Designing a minibinder against a Brevibacterium DUF559 protein

The surface this binder covers on its target, a DUF559 domain-containing protein from Brevibacterium, is a stretch of helices and adjoining loops with both hydrophobic and charged side chains. The binder has 63 residues and presents two helices.

Target sequence: MRQVILHRHRQLKQIDFFDLQLVTVPHLLVELGSHLSLLELVQFGDAAVSKRFGGPKTTVESLQTELATRRQVRSRRRIEKAFSLVRLTVDSPRETWLRLWLIDNGFPEPVVHPQVLCRIKNVILQPDLGYPEFKLAIEYEGDHHRSSAGQFNTDIERQQLLEAEGWTVLRVTKKTDMATFGKLLNTHLNNPA

Starting binder: SRRKREKIEKLERLRRFALQHAEEERRRFEASGEDPRERRAFEREVEEFSEIFERAFRRILRS

A model of the two together, with the target as the first chain:
């Protein structure tokens, strides 16, 4: 039984079906790689391997195999680097951006959605990014958090629960001065509580 | 040129992959009655991929 999409016709879905059968995501990324930035390659790669909503469309191995089996690839080194930076648990292009920003600015690669046991509510909290050895979480403001949304009512409560487990929470928004954020992050990484 | 048009077609296929994924997840939200914050985060993901597409599209046109 098929759902009727109010905004779209069944004919559009049939057209998309025929188009999708002609090429695969690894093929498309390698073919387009010279026209995509490193960040964009990783953003598409992260989305393609994501287990969120409907499961992954490909694997990191498939991406790397597609590149390795090609004789001549424009921008091969950049594409290879991008595929090595693809991570399985990323939920949005802005999480990819923030992760790569941290790496590019000399910080350790963060853990994507580190798991924090909240003893008060007996649930697993998953901030966007973190450094577990420093108990430091980084949240992109206004992003949907990985832990079940039904278990938390506000971002304030979520932060308080993380802090109750000894975690420091730093917040990043679209308007954040990233130079200032980097200095703040250095303070926490060099002077752990 | 024909090479540019082929690259733009491939970029459009990649865009449709991202939008089809997003559309499938939106339908799941509507059917399940899930948290509106997850729906808004999802809609922002769609907007972010559209911006990525536009930048890549302009680079192909200029090349």
């Amino acid at each position: 039984m098929r759902q009727v999409i109010l905004h779209r016709h069944r004919q559009l879905k049939q057209i998309d079906f025929f188009d999708l059968q002609l090429v695969t995501v690894p093929h498309l990324l390698v073919e387009l790689g010279s026209h995509l930035s490193l960040l964009e390659l990783v953003q598409f790669g992260d989305a393609a391997v994501s287990k969120r909503f409907g499961g992954p469309k490909t694997t990191v191995e498939s991406l790397q195999t597609e590149l390795a089996t090609r004789r001549q690839v424009r921008s091969r080194r950049r594409i290879e680097k991008a595929f090595s930076l693809v991570r399985l648990t990323v939920d949005s292009p802005r999480e990819t951006w923030l992760r790569l920003w941290l790496i590019d600015n000399g910080f350790p690669e963060p853990v994507v959605h580190p798991q924090v046991l909240c003893r008060i509510k007996n649930v697993i909290l998953q901030p966007d990014l973190g450094y577990p050895e420093f108990k430091l979480a980084i949240e992109y403001e206004g992003d949907h958090h990985r832990s079940s949304a039904g278990q938390f009512n506000t971002d304030i409560e979520r932060q308080q629960l993380l802090e109750a487990e000894g975690w420091t929470v730093l917040r990043v928004t679209k308007k954040t001065d990233m130079a200032t954020f980097g200095k703040l992050l250095n303070t926490h990484l060099n002077n752990p509580a | 040129s024909r090479r540019k048009r082929e690259k733009i077609e491939k970029l459009e296929r990649l865009r449709r992959f991202a939008l089809q994924h997003a559309e499938e997840e939106r339908r799941r939200f509507e059917a399940s009655g899930e948290d509106p914050r997850e729906r808004r985060a999802f809609e922002r993901e769609v907007e972010e991929f559209s911006e990525i597409f536009e930048r890549a599209f302009r680079r192909i046109l200029r090349s």

All structures and outcomes here are computed predictions, untested by experiment. Each design is made from, and compared with, the baseline, meaning the best design so far. Mutations are always in the binder.

Problem: What does R13K/E48N/I60V do to the starting binder? R13 rests on target L28, I60 touches target H35, and E48 lies against target P93 while pairing with R94.

Solution: The modelled interface deteriorates sharply, and no reliable binding pose emerges. Asparagine cannot supply the charge for a salt bridge, which may matter, although all three side chains also get shorter.

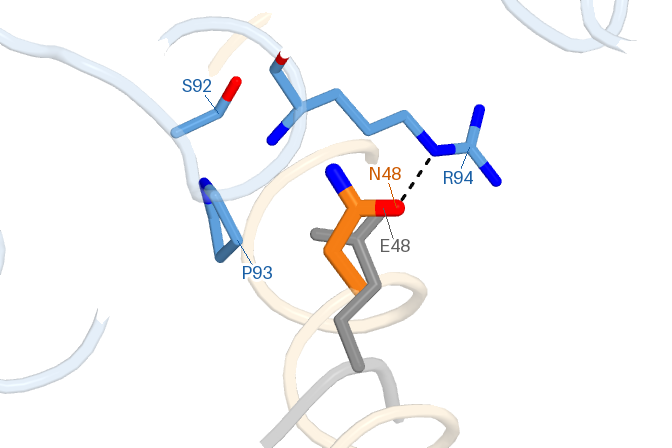
E48N near target S92, P93 and R94, with the old side chain gray, the new one orange and target residues blue, as in all close-ups. Here and below, any dashes link polar atoms that lie close in one sampled model; the text goes by what most predictions agree on, which may be fewer bonds.

Problem: L14 contacts target L28, L29 and F44, and F49 contacts target Q43, F44, A47 and P93. How does L14K/F49L fare?

Solution: It is predicted to destabilize the complex greatly, leaving the binder's placement uncertain. A charge among hydrophobic residues and the loss of a broad ring are both plausible causes.

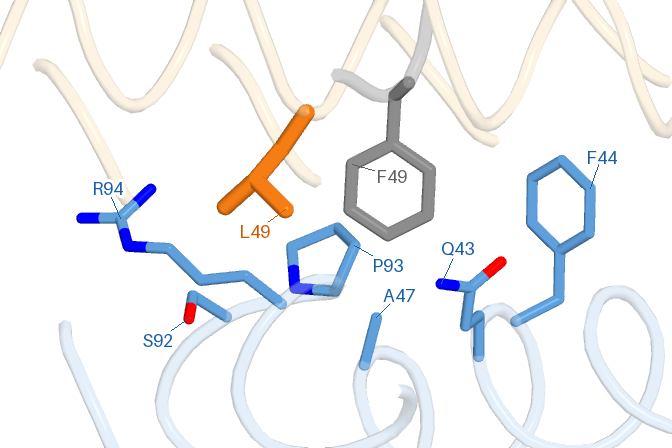
F49L, overlaid on the baseline pose, near target F44, A47 and P93.

Problem: What follows from K7L/K10E/I52L? K7 hydrogen-bonds to target H35, K10 lies on target L28 and L32 and pairs with E31, and I52 meets target E40, Q43, F44 and P93.

Solution: The modelled interface improves greatly, and this becomes the baseline. L7 lies against target E31, L32 and H35, E10 only grazes target L28, and L52 keeps all its partners but E40. The binder shifts, bringing its L11 onto target F44 and A22 onto target F53. Removing two lysines from a partly hydrophobic patch may help, but no single mutation can be credited.

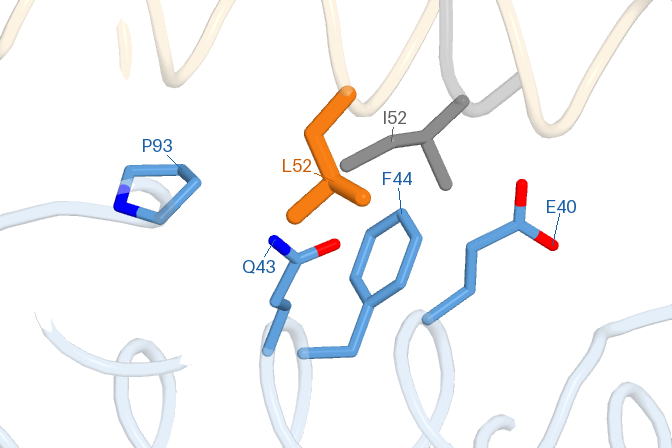
I52L among target E40, Q43, F44 and P93.

Problem: L7 sits on target E31, L32 and H35, and R55 forms a salt bridge with target E40. What is the effect of L7F/R55N?

Solution: The pair is predicted to destabilize the complex. F7 finds no new partners, N55 hardly reaches target E40, and binder R40 loses its bridge to target D155. The ring apparently offers nothing to offset these losses.

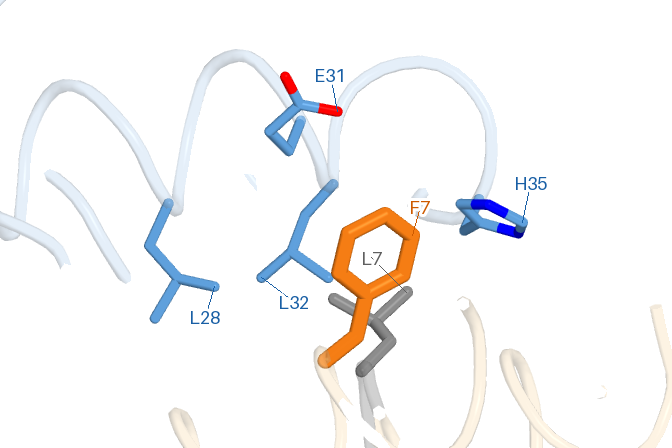
L7F beside target L28, E31, L32 and H35.

Problem: How does E10D/R44V/F53M compare? E10 grazes target L28, R44 is near the like charge of target R94, and binder F53 leans on target F44.

Solution: The modelled interface is about as good as before, so the baseline stays. D10 remains peripheral, V44 scarcely meets target R94, and M53 preserves the hydrophobic contact with target F44. The presumed repulsion between the arginines may be minor.

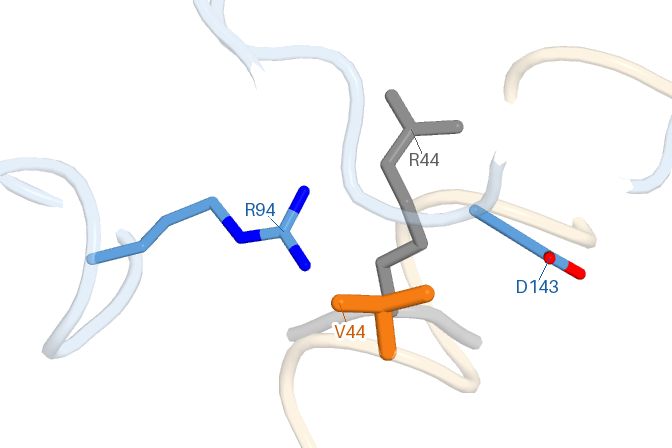
R44V near target R94 and D143.

Problem: With R44 beside target R94 and R55 paired with target E40, what does R44Q/R55M do?

Solution: Predicted stability is essentially unchanged. Q44 hydrogen-bonds to target R94, and M55 rests against target E40. Either the lost salt bridge is dispensable or the new contacts make up for it.

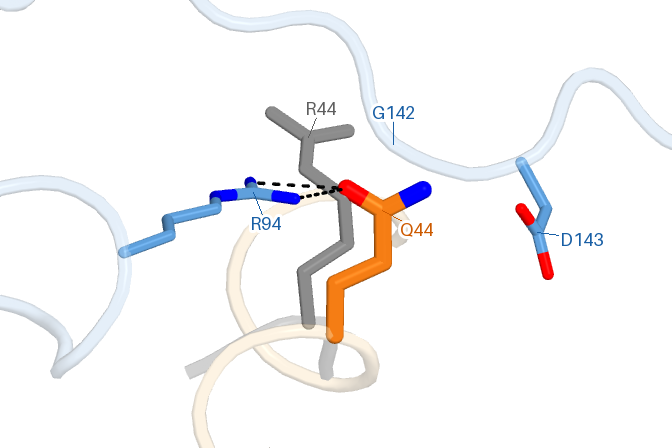
R44Q near target R94, G142 and D143.

Problem: E25 and E45 both pair with target R52, E45 also lies against target D91 and S92, and L52 touches target Q43, F44 and P93. What about E25L/E45V/L52F?

Solution: A large destabilization is predicted, with no dependable pose. Target R52 is stripped of two acidic partners, and a ring at binder position 52 may crowd its neighbours.

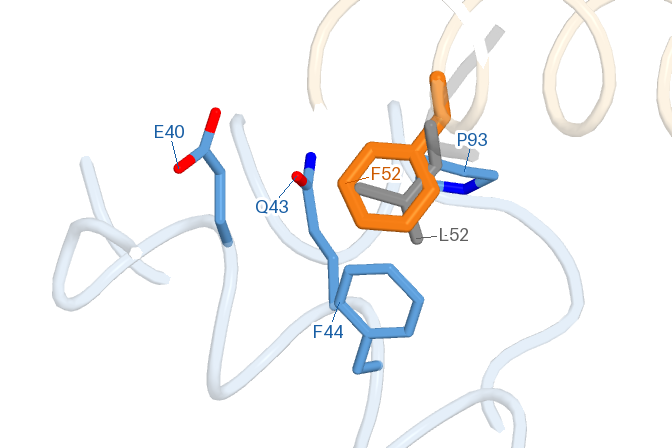
L52F among target E40, Q43, F44 and P93.

Problem: What happens with L7K/F17L/R37E? L7 covers target E31, L32 and H35, binder F17 meets target F18, Q21 and K57, and R37 bridges to target E139 and D155 near R158.

Solution: The modelled interface deteriorates badly. K7 regains the hydrogen bond to target H35 but leaves L32, L17 makes no lasting contact, and E37 merely brushes target Q151. Binder R40 also loses target D155. Lost packing and a reversed charge facing acidic residues probably both contribute.

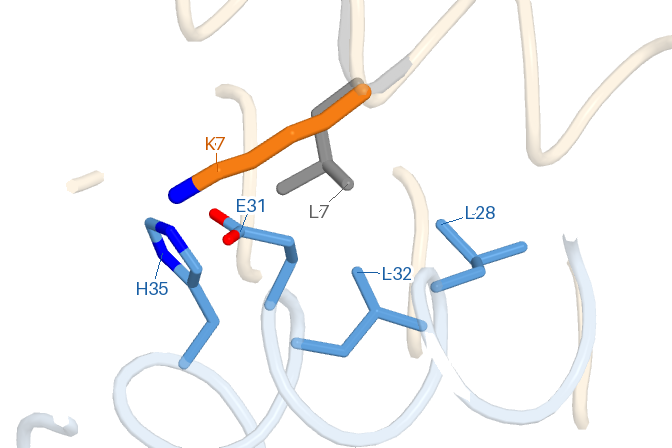
L7K beside target L28, E31, L32 and H35.

Problem: L7 contacts target E31, L32 and H35, L14 contacts target L28 and K57, and E47 has no steady partner. How does L7M/L14A/E47Q fare?

Solution: It is predicted to destabilize the complex. M7 retains target L32 and H35 and Q47 stays free, but A14 only just reaches target L28. Reduced hydrophobic bulk at position 14 is a likely cause.

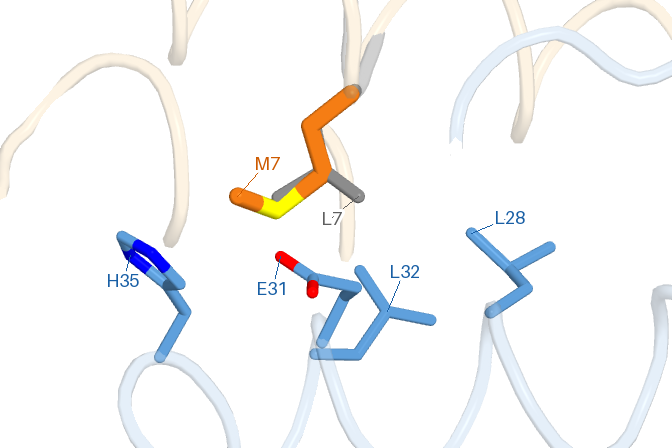
L7M beside target L28, E31, L32 and H35.

Problem: E25 pairs with target R52, and R37 with target E139 and D155. What does E25A/R37A do?

Solution: The modelled interface deteriorates markedly. The pose shifts, both residues' salt bridges vanish, and binder R40 parts from target D155. These charge pairs seem to hold the binder in position, though their separate shares are unknown.

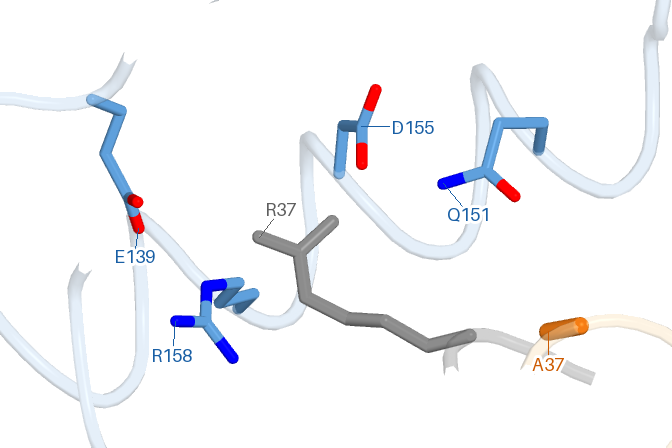
R37A near target E139, Q151, D155 and R158.

Problem: What comes of L14F/E47D, given that L14 touches target L28 and K57 and E47 has no regular contact?

Solution: The complex is predicted to be about equally stable, and the baseline is kept. D47 remains free, while F14 additionally reaches target F44 and A48. There seems to be room for a ring, but the extra contacts bring no evident gain.

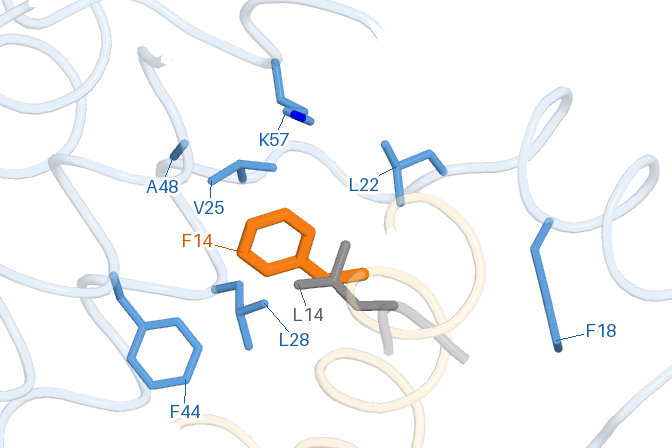
L14F near target L28, F44, A48 and K57.

Problem: H21 lies on target F53 and G54, and F49 on target A47 and F53. What is the result of H21G/F49Y?

Solution: This design is predicted to stabilize the complex and becomes the baseline. G21 makes only faint contact. Y49 keeps the old partners, extends to target D91, S92 and P93, and hydrogen-bonds to the D91 backbone. Tyrosine plausibly suits this spot by combining a ring with a hydroxyl for the loop, although the glycine may contribute too.

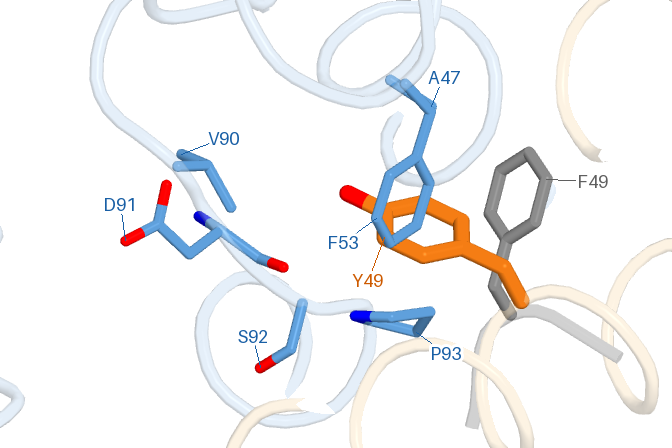
F49Y near target A47, F53, D91, S92 and P93.

Problem: E6 and A41 have no steady partners, while E45 pairs with target R52 close to the acidic D91. How does E6K/A41D/E45D compare?

Solution: The modelled interface neither improves nor deteriorates appreciably. K6 stays free, D41 grazes target R94, and D45 bridges to both target R52 and R94. The shorter acid appears adequate, with no net benefit from its second bridge.

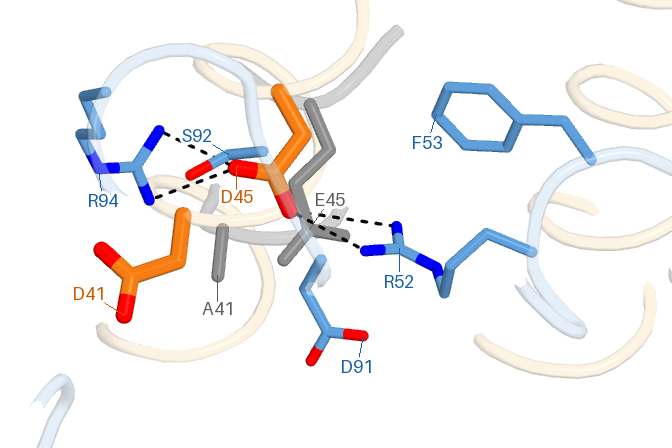
E45D and A41D near target R52, D91 and R94.

Problem: F42 lightly touches target R52 and F53, and E45 pairs with target R52. What does F42S/E45D do?

Solution: Destabilization is predicted, even though S42 hydrogen-bonds to target R52 and D45 again bridges both arginines. Binder L14 loses target K57. Since E45D was tolerated in the previous design, suspicion falls on F42S, but the old ring's sparse contacts do not explain why.

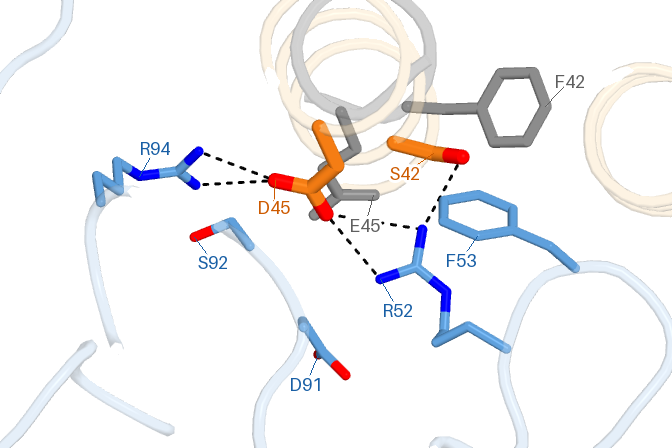
E45D and F42S near target R52, F53 and R94.

Problem: G21 skims target F53 and G54, and R59 rests on target L36 while pairing with E40. What follows from G21L/R59Y?

Solution: The modelled interface deteriorates severely, and the binder has no convincing placement. Tyrosine cannot replace the salt bridge. Leucine may also fit poorly, though position 21 once accommodated histidine.

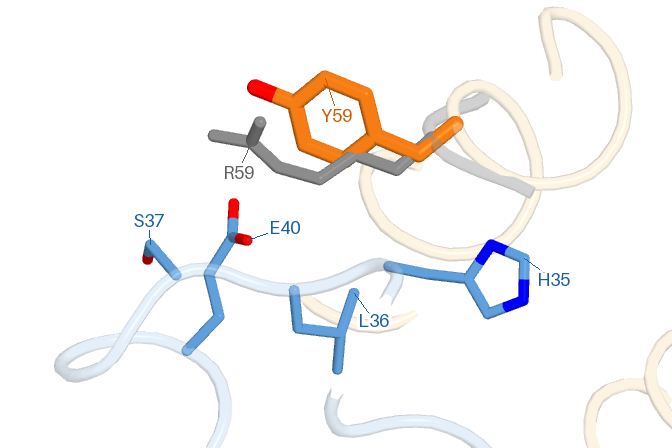
R59Y, overlaid on the baseline pose, near target H35, L36, S37 and E40.

Problem: How does F17D/R37G/F42S fare? Binder F17 contacts target F17 and K57, R37 pairs with target D155, and F42 grazes target R52 and F53.

Solution: The three together are predicted to destabilize the complex. D17 hardly touches target F53 and K57, G37 loses contact, and S42 hydrogen-bonds to target R52. That bond seems a poor trade for two rings and a salt bridge.

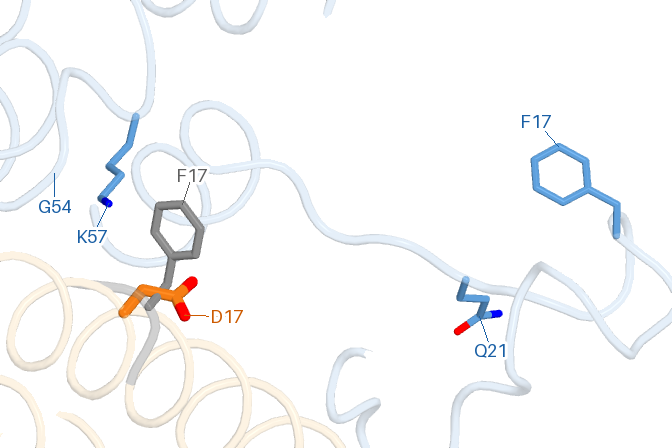
F17D near target F17, Q21, G54 and K57.

Problem: E25 and E45 both bridge to target R52, and E25 also hydrogen-bonds to the target F53 backbone. What is the effect of E25D/E45D?

Solution: Predicted stability holds roughly level. D25 gives up its salt bridge but bonds to the backbone of target F53 and G54, while D45 pairs with target R52 and R94. The new polar contacts may compensate for the lost one.

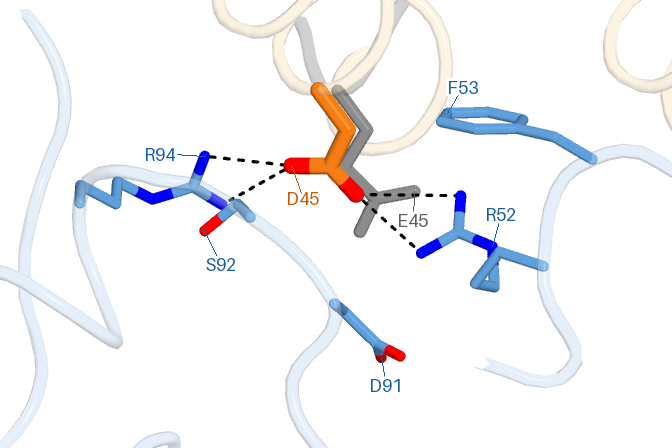
E45D near target R52, D91, S92 and R94.

Problem: E25 engages target R52 and F53, both of which F42 touches lightly. What does E25D/F42L do?

Solution: The modelled interface deteriorates. D25 again exchanges its bridge for backbone bonding, L42 rests on target F53, and binder L14 loses target K57. Every design replacing F42 has fared worse, so its ring may support the binder's own structure, though it was never changed alone.

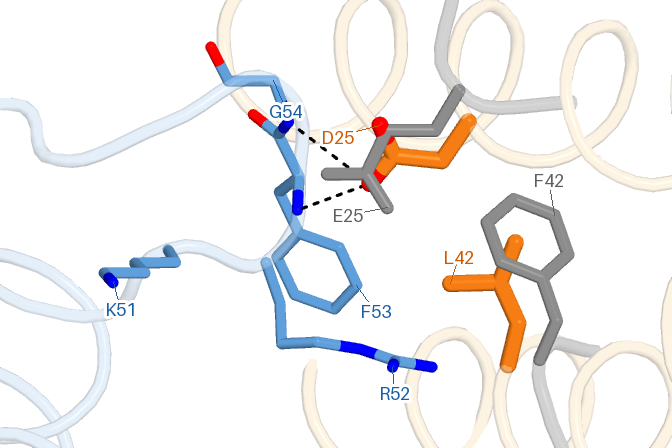
E25D and F42L near target K51, R52, F53 and G54.

The best design overall is therefore the one that adds H21G/F49Y to K7L/K10E/I52L. Its modelled interface is confidently placed and greatly improved over the start.

Final binder: SRRKRELIEELERLRRFALQGAEEERRRFEASGEDPRERRAFEREVEEYSELFERAFRRILRS

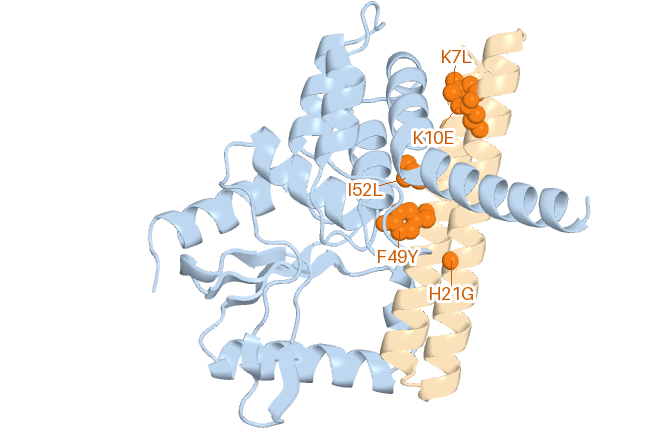
The final complex, with the target pale blue, the binder pale orange and side chains that differ from the start as orange spheres.

The predictions favor a hydrophobic centre bordered by matched charges, with the caveat that mutations were always tested in groups. Target L28, L32 and F44 suit leucines at binder positions 7, 11, 14 and 52, with phenylalanine tolerated at 14. Binder position 17 favors a ring beside target K57, and 49 a tyrosine that reaches the target D91 backbone. Around this centre, the predictions favor acids at binder positions 25, 45 and 48, facing target R52 and R94, and arginines at 37 and 59, facing target D155 and E40. Binder positions 6, 44 and 47 appear permissive. The changes to avoid are putting lysine into the hydrophobic patch, shrinking binder residues 14 or 17, replacing binder F42, and removing several salt bridges at once.